Client: The target is a bacteriocin immunity protein from Streptococcus, and the site is a mostly helical surface rich in charged residues.

The target sequence is: MEKKRQRLYDVIRQAYDYPENRENVALSQLLLAASNRLIKHSNPLLVAYQLNQDVDNYLLDNDILLPKSLCRFKQSLEKYILEEASSV

The starting antibody Fv is: VH: EVQLVQSGAEVKKPGESLKISCKGSGYDFKFYFIGWVRQMPGKGLEWMGDISPGYGFITYSEKFKVQVTISADKSISTAYLQWSSLKASDTAMYYCAREADEGDDDPEGVMAYWGQGTLVTVSS VL: DIVMTQTPLSLSVTPGQPASISCRSSQSLDDNDGTISFHWYLQKPGQSPQLLIYKVSNRASGVPDRFSGSGSGTDFTLKISRVEAEDVGVYYCSQDDGDFTTFGQGTKVEIK

Predicted starting complex, target first:
């Protein structure tokens, strides 16, 4: 659990480090909310599922084309979900 | 083991179309960008663009933006590079490459795995 | 586009001697978080390129410790402490700015 939590935190931190994501109020709030849930010891896999869906809904709700930095983040997040769901 | 296997050498005439392929194996194809790199005879490496097969996100170098089409079919783990009308100046070796595995600080844009190359010769 | 300029373009080295390759970017590659997406590749004769060093100074798997990278801002250096016959080939620097990758022109390393 400790390693799974740290790995997800690193994925979120890497996304937040991109200026395009950090400077977008809606996206930065999604990232910070997910980080806060990790600090409060929520199940990391559930945090990841919810974050992935929240980003998808943000893009759909705003009719926004996926920027490359967010594409890289979603690849990392979906890979995390797949690998950690397989390691039970 | 990650492998990228490219389609075979091509000999074409100017004006002909061409689609070359890069098949990935040993990993989950949809989660990694595949880039295309040109090397003209006796010249250096030129990045042409890349694709996320899972999202269909494509980036082109400004130089190649209108000259080629990059695509992928994730159902068969294959990326493509395509010309609608070849020129003699398209004579080159073409490589595909996959990004490095993600880790704590794995950098994006690091091409860790390379195909064997596809030689394209365009002559009258 | 960010332009990457390598010097020298060609280098002849006596076996066992050091070699140094310089790469300059047209603008700073420093990120706000200190991460620098700057890399070195080696293309041996008749082979595909291979990753040599990533993020300025990290050796890729299987790369001997005689290879080292350093630099920041616009100036980057690859050093080979003792050149061996297997080090012959063309060395390329590259950068990735999150959207686009660009390569330097290459430095051909030969044995005298």
């Amino acid at each position: 659990m400790e390693k799974k939590r740290q790995r997800l935190y690193d994925v979120i931190r890497q996304a937040y480090d991109y200026p395009e994501n950090r400077e977008n109020v809606a996206l930065s709030q999604l990232l910070l909310a997910a980080s806060n849930r990790l600090i409060k010891h929520s199940n990391p896999l559930l945090v990841a599922y919810q974050l992935n869906q929240d980003v998808d809904n943000y893009l759909l709700d705003n009719d926004i084309l996926l920027p490359k930095s967010l594409c890289r983040f979603k690849q990392s997040l979906e890979k995390y979900i797949l690998e950690e769901a397989s390691s039970v | 083991e990650v492998q990228l296997v490219q389609s075979g050498a091509e000999v074409k005439k100017p004006g002909e179309s061409l689609k070359i392929s890069c098949k990935g194996s040993g990993y989950d194809f949809k989660f990694y960008f595949i880039g295309w790199v040109r090397q003209m005879p006796g010249k250096g490496l030129e990045w042409m663009g890349d694709i996320s097969p899972g999202y269909g996100f494509i980036t082109y170098s400004e130089k190649f933006k209108v000259q080629v089409t990059i695509s992928a079919d994730k159902s068969i783990s294959t990326a493509y590079l395509q010309w609608s009308s070849l020129k003699a100046s398209d004579t080159a070796m073409y490589y595909c490459a996959r990004e490095a595995d993600e880790g704590d600080d794995d950098p994006e844009g690091v091409m860790a795995y390379w195909g064997q190359g596809t030689l394209v010769t365009v002559s009258s | 586009d960010i332009v990457m300029t390598q010097t020298p373009l060609s280098l002849s080295v006596t076996p066992g001697q050091p070699a140094s390759i310089s790469c300059r970017s047209s603008q700073s590659l420093d990120d706000n978080d200190g991460t620098i997406s700057f890399h070195w590749y080696l293309q041996k004769p008749g082979q595909s390129p291979q990753l040599l060093i990533y993020k300025v100074s990290n050796r890729a798997s299987g790369v001997p410790d005689r290879f080292s990278g350093s630099g920041s801002g616009t100036d980057f250096t690859l050093k080979i402490s003792r050149v061996e016959a297997e080090d012959v080939g063309v060395y390329y620097c590259s950068q990735d700015d999150g959207d686009f990758t660009t390569f330097g022109q290459g430095t051909k390393v030969e044995i005298k």

Consultant: Every structure and outcome here is computed, with no experiment to confirm it. Numbering runs sequentially along each chain, and residues without a heavy-chain or light-chain label are the target's.

Client: What does heavy-chain phenylalanine 57 to leucine do?

Consultant: Predicted binding is stronger, making this the baseline. The smaller CDR-H2 side chain gives up Leu66 and Pro67 but stays against Lys68 and Cys71. Contacts with Gln75 and Arg72 appear elsewhere, so leucine may let the antibody settle better.

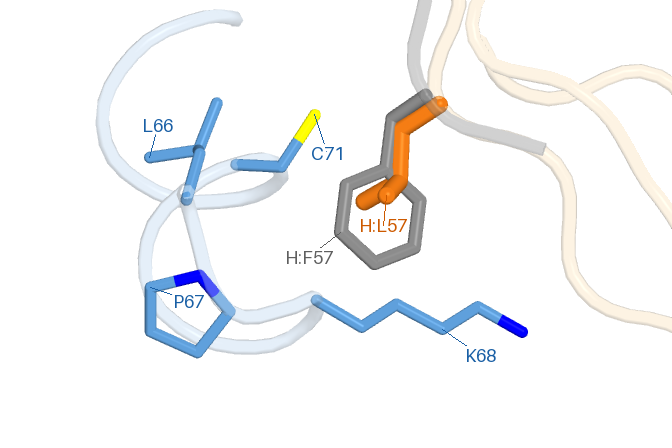
Heavy-chain phenylalanine 57 to leucine, old side chain gray and new orange, with target Leu66, Pro67, Lys68 and Cys71 in blue. The close-ups each come from a single predicted structure, whose polar contacts are dashed; the description keeps to bonds found in a majority of the models.

Client: And heavy-chain glutamate 102 to glutamine?

Consultant: Computed binding is about the same, so the baseline stays. This CDR-H3 glutamate rests against Gln14, while glutamine finds no lasting partner, suggesting that contact contributes little.

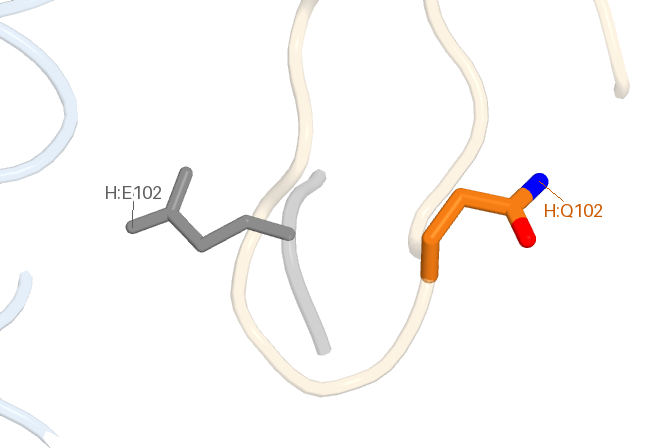
Heavy-chain glutamate 102 to glutamine, with the old binder overlaid on the new pose.

Client: What about light-chain threonine 35 to leucine?

Consultant: The predicted effect is neutral, and threonine stays. Leucine turns a glancing CDR-L1 contact with Asp17 into a fuller one, but a hydrocarbon probably offers a carboxylate little.

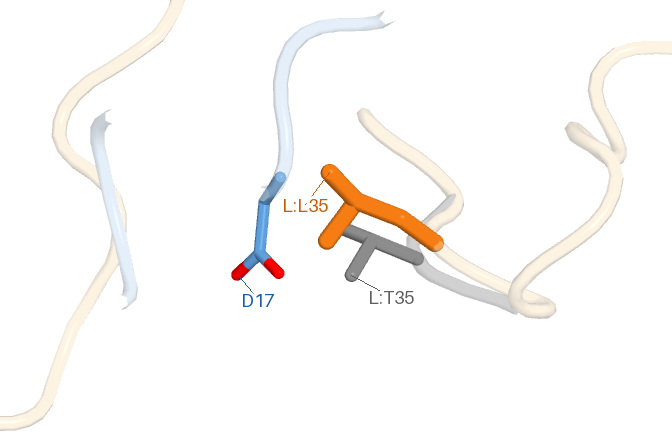
Light-chain threonine 35 to leucine, beside target Asp17.

Client: Suppose we combine heavy-chain glutamate 102 to proline, glycine 103 to threonine and proline 107 to isoleucine with light-chain serine 37 to tyrosine?

Consultant: The modelled interaction gets stronger, and all four enter the baseline. Heavy-chain Pro102 adds Asp10 and Val11 to the Gln14 contact. Two previously idle positions join in: heavy-chain Thr103 hydrogen-bonds to Arg7 and Lys79 and touches Tyr80, while light-chain Tyr37 meets Asp17 and Tyr18. Heavy-chain Ile107, like the proline before it, has no stable partner. Broader coverage may explain the gain, though no single change can take credit.

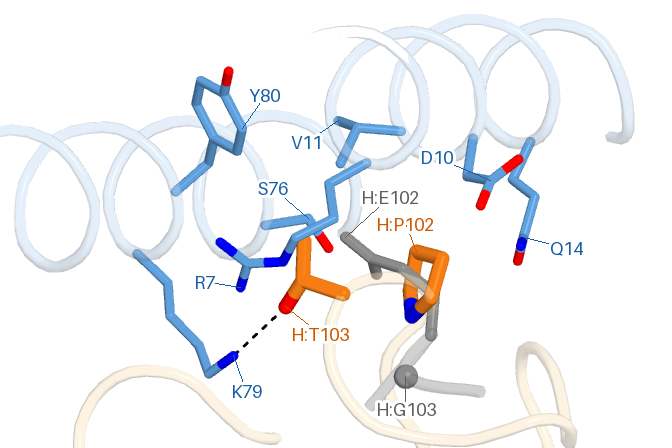
Heavy-chain glutamate 102 to proline and glycine 103 to threonine, with target Arg7, Asp10, Val11, Gln14, Lys79 and Tyr80.

Client: How does heavy-chain aspartate 104 to tryptophan fare?

Consultant: It is expected to enhance affinity and is carried forward. Aspartate forms a salt bridge with Lys79 but sits near the like-charged Glu83. Tryptophan lies against both, plus Arg7 and Tyr80, and hydrogen-bonds to Ser76. Wider packing and relief of repulsion apparently outweigh the lost bridge.

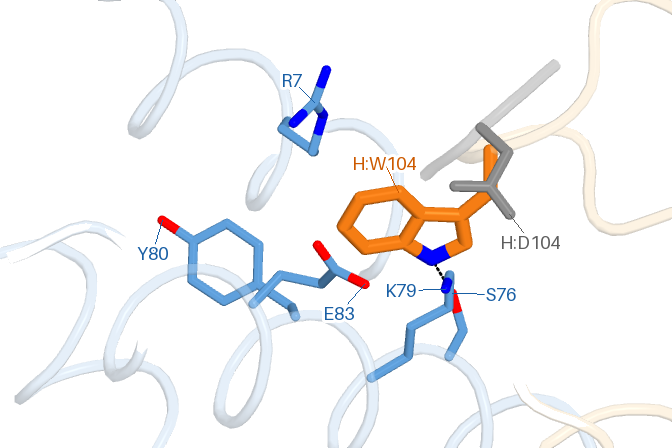
Heavy-chain aspartate 104 to tryptophan, among target Arg7, Ser76, Lys79, Tyr80 and Glu83.

Client: What of heavy-chain aspartate 28 to serine, tyrosine 32 to alanine and leucine 57 to glutamate, with light-chain glycine 98 to alanine?

Consultant: Computed binding goes down sharply, so the baseline holds. The candidate cannot be placed reliably, leaving its contacts unknown. Removing the ring against Lys79 or putting charge beside Cys71 could contribute.

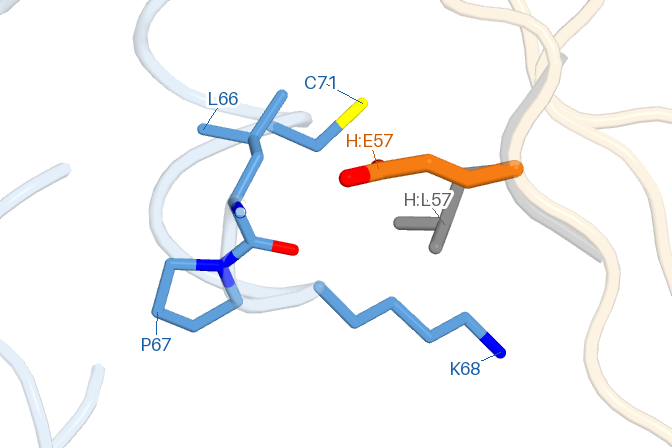
Heavy-chain leucine 57 to glutamate, overlaid on the earlier pose near target Leu66, Pro67, Lys68 and Cys71.

Client: And heavy-chain valine 110 to alanine?

Consultant: Predicted binding is much weaker, and valine stays. Neither residue steadily touches the target, so direct contacts don't explain this. Contacts with Ser76, Pro19 and Arg22 disappear elsewhere, hinting that valine supports the loops' shape.

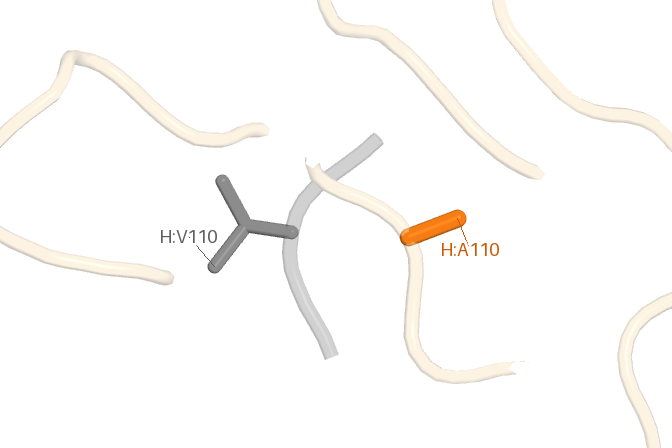
Heavy-chain valine 110 to alanine, with no target residue close enough to show.

Client: What happens with heavy-chain phenylalanine 33 to glutamine?

Consultant: The predicted effect is strongly negative, and the change is dropped. The CDR-H1 ring nestles among Lys68, Cys71, Arg72 and Gln75. Glutamine yields no dependable pose, plausibly because a flexible amide cannot replace that flat, nonpolar surface.

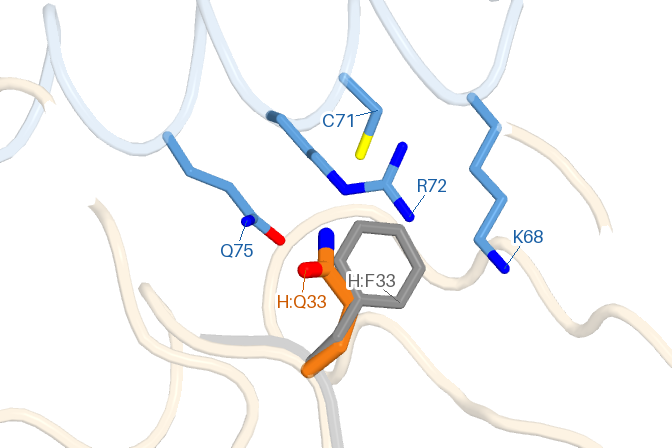
Heavy-chain phenylalanine 33 to glutamine, overlaid on the earlier pose with target Lys68, Cys71, Arg72 and Gln75.

Client: How about heavy-chain aspartate 101 to histidine, proline 102 to histidine and tryptophan 104 to tyrosine, plus light-chain aspartate 31 to tyrosine?

Consultant: The modelled interaction gets far weaker, and none is kept. The histidines find hydrogen bonds, but the pose shifts, heavy-chain Tyr104 retains only Arg7, and salt bridges to Arg22 and Arg72 are lost. The causes cannot be separated.

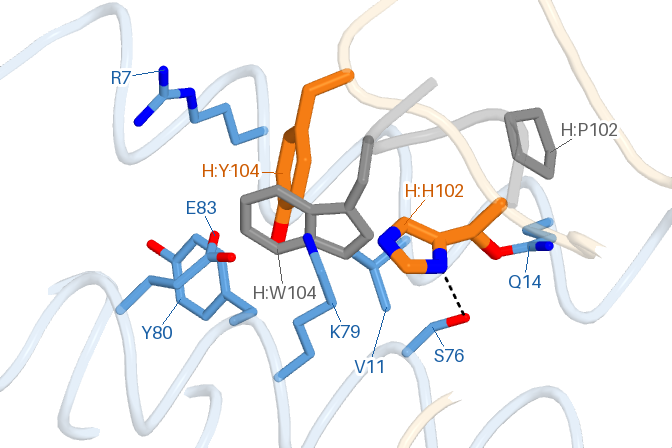
Heavy-chain tryptophan 104 to tyrosine and proline 102 to histidine, with target Arg7, Gln14, Ser76, Lys79 and Tyr80.

Client: And heavy-chain tryptophan 104 to glutamate?

Consultant: Computed binding goes down, so tryptophan remains. Glutamate merely grazes Lys79, surrendering the ring's packing and its Ser76 bond. New salt bridges from nearby heavy-chain aspartates to Lys79 and Arg13 seem insufficient to compensate.

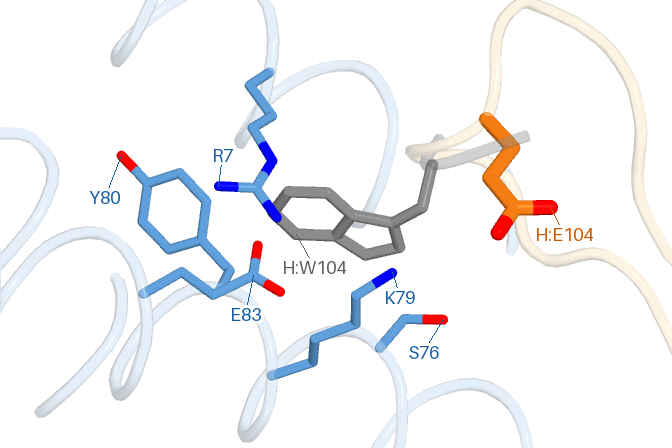
Heavy-chain tryptophan 104 to glutamate, among target Arg7, Ser76, Lys79, Tyr80 and Glu83.

Client: What about heavy-chain aspartate 28 to asparagine and phenylalanine 33 to tyrosine, with light-chain aspartate 31 to serine and asparagine 32 to isoleucine?

Consultant: This candidate is expected to reduce affinity greatly and is set aside. No trustworthy pose emerges. The added hydroxyl might crowd the patch around Cys71, and serine cannot keep the salt bridge to Arg22, but neither effect is isolated.

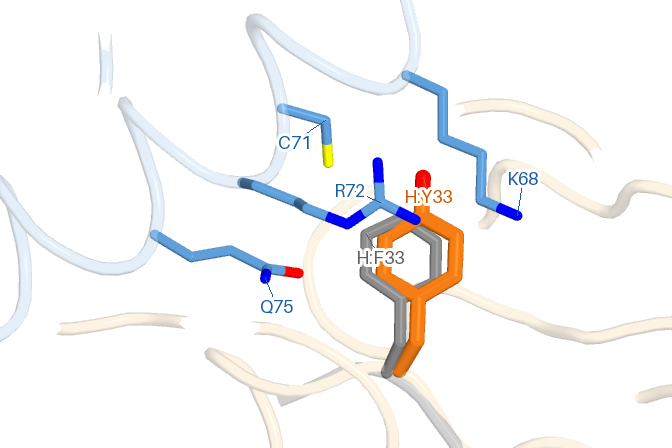
Heavy-chain phenylalanine 33 to tyrosine, overlaid on the earlier pose with target Lys68, Cys71, Arg72 and Gln75.

Client: And heavy-chain proline 102 to glutamine and threonine 103 to glycine, alongside light-chain asparagine 32 to serine and threonine 35 to leucine?

Consultant: Predicted binding is far weaker, leaving the baseline unchanged. Hydrogen bonds form to Tyr18, Ser76 and Arg22, but heavy-chain Thr103's packing against Arg7 and Val11 goes, as does the Arg22 salt bridge. The new polar contacts appear a poor trade.

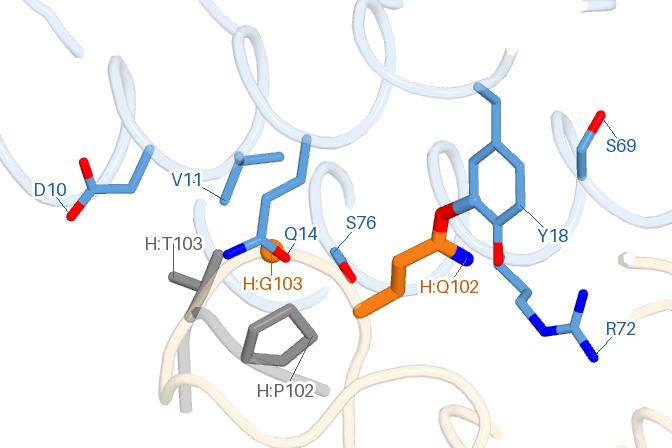
Heavy-chain threonine 103 to glycine and proline 102 to glutamine, with target Val11, Gln14, Tyr18, Arg72 and Ser76.

Client: What does heavy-chain threonine 103 to glycine do alone?

Consultant: Computed binding goes down steeply, so threonine stays. Glycine still bonds to Gln14 through the backbone but has no side chain for Arg7 and Val11. Two neighbouring bonds to Ser76 also vanish, perhaps because the loop loosens.

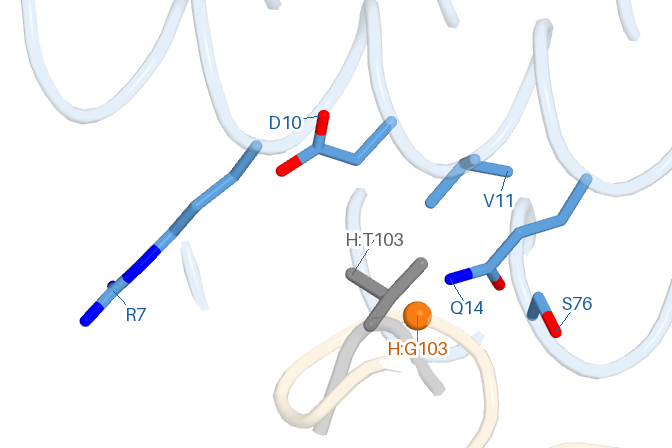
Heavy-chain threonine 103 to glycine, near target Arg7, Val11, Gln14 and Ser76.

Client: How does heavy-chain tyrosine 55 to tryptophan compare?

Consultant: The predicted effect is markedly negative, and tyrosine is retained. Both CDR-H2 rings cover Leu66, Cys71, Lys74 and Gln75, but tryptophan loses the packing and hydrogen bond with Glu78. Heavy-chain Glu99 also loses its bridge to Arg72. Tyrosine's size and hydroxyl probably both matter.

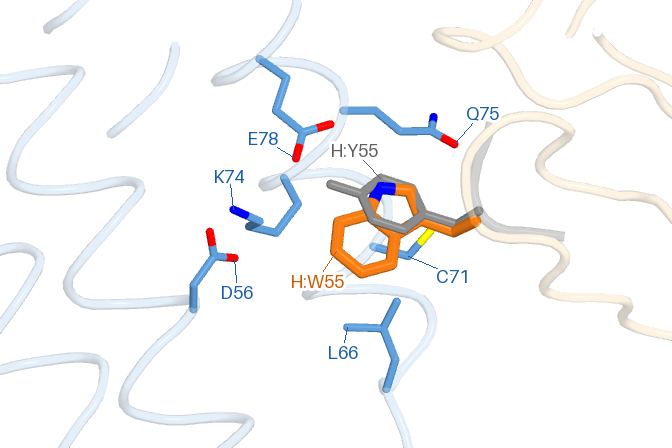
Heavy-chain tyrosine 55 to tryptophan, with target Leu66, Cys71, Lys74, Gln75 and Glu78.

Client: And heavy-chain serine 52 to methionine?

Consultant: It is expected to reduce affinity substantially and is not adopted. This CDR-H2 serine hydrogen-bonds to Gln75. Methionine lacks the hydroxyl and may be too bulky, though its pose is too uncertain to tell.

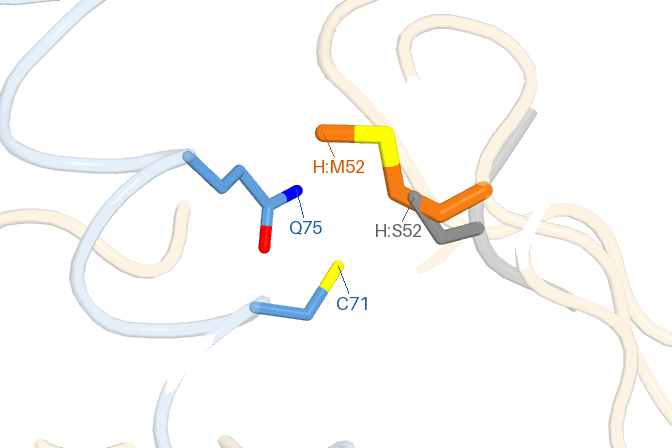
Heavy-chain serine 52 to methionine, overlaid on the earlier pose beside target Cys71 and Gln75.

Client: What about heavy-chain leucine 57 to glutamine?

Consultant: The modelled interaction gets much weaker, so leucine stays. Glutamine keeps Cys71 but loses Lys68, and contacts with Gln75, Ser76 and Pro19 slip elsewhere. This spot seems to prefer a compact, nonpolar side chain.

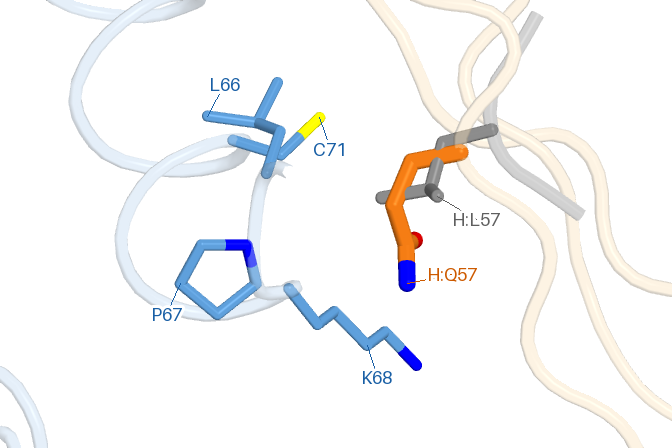
Heavy-chain leucine 57 to glutamine, near target Leu66, Pro67, Lys68 and Cys71.

Client: Which design is best overall?

Consultant: The baseline carrying heavy-chain Leu57, Pro102, Thr103, Trp104 and Ile107 with light-chain Tyr37. Its predicted binding is far stronger than the starting design's, with moderate confidence in the modelled interface.

Its sequence is: VH: EVQLVQSGAEVKKPGESLKISCKGSGYDFKFYFIGWVRQMPGKGLEWMGDISPGYGLITYSEKFKVQVTISADKSISTAYLQWSSLKASDTAMYYCAREADPTWDDIEGVMAYWGQGTLVTVSS VL: DIVMTQTPLSLSVTPGQPASISCRSSQSLDDNDGTIYFHWYLQKPGQSPQLLIYKVSNRASGVPDRFSGSGSGTDFTLKISRVEAEDVGVYYCSQDDGDFTTFGQGTKVEIK

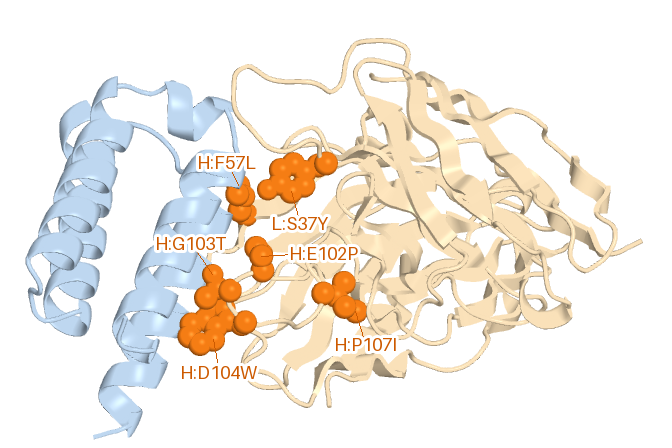
The whole final complex, target pale blue and binder pale orange, with side chains that differ from the start as orange spheres.

Client: So what does this target want from a binder?

Consultant: Around Cys71 and Gln75, the predictions favor closely fitted heavy-chain side chains: aromatic Phe33, small polar Ser52, hydroxyl-bearing Tyr55 and aliphatic Leu57. In CDR-H3, they favor heavy-chain Thr103 against Arg7 and Val11, and the broad ring of heavy-chain Trp104 against Lys79 and Tyr80. The best model also pairs antibody acids with Lys68, Arg72 and Arg22, though charge seems no substitute for that ring's packing.

They argue against enlarging heavy-chain Ser52 or Tyr55, making heavy-chain Phe33 or Leu57 polar, and trimming heavy-chain Thr103 or Val110, even though the valine makes no lasting target contact.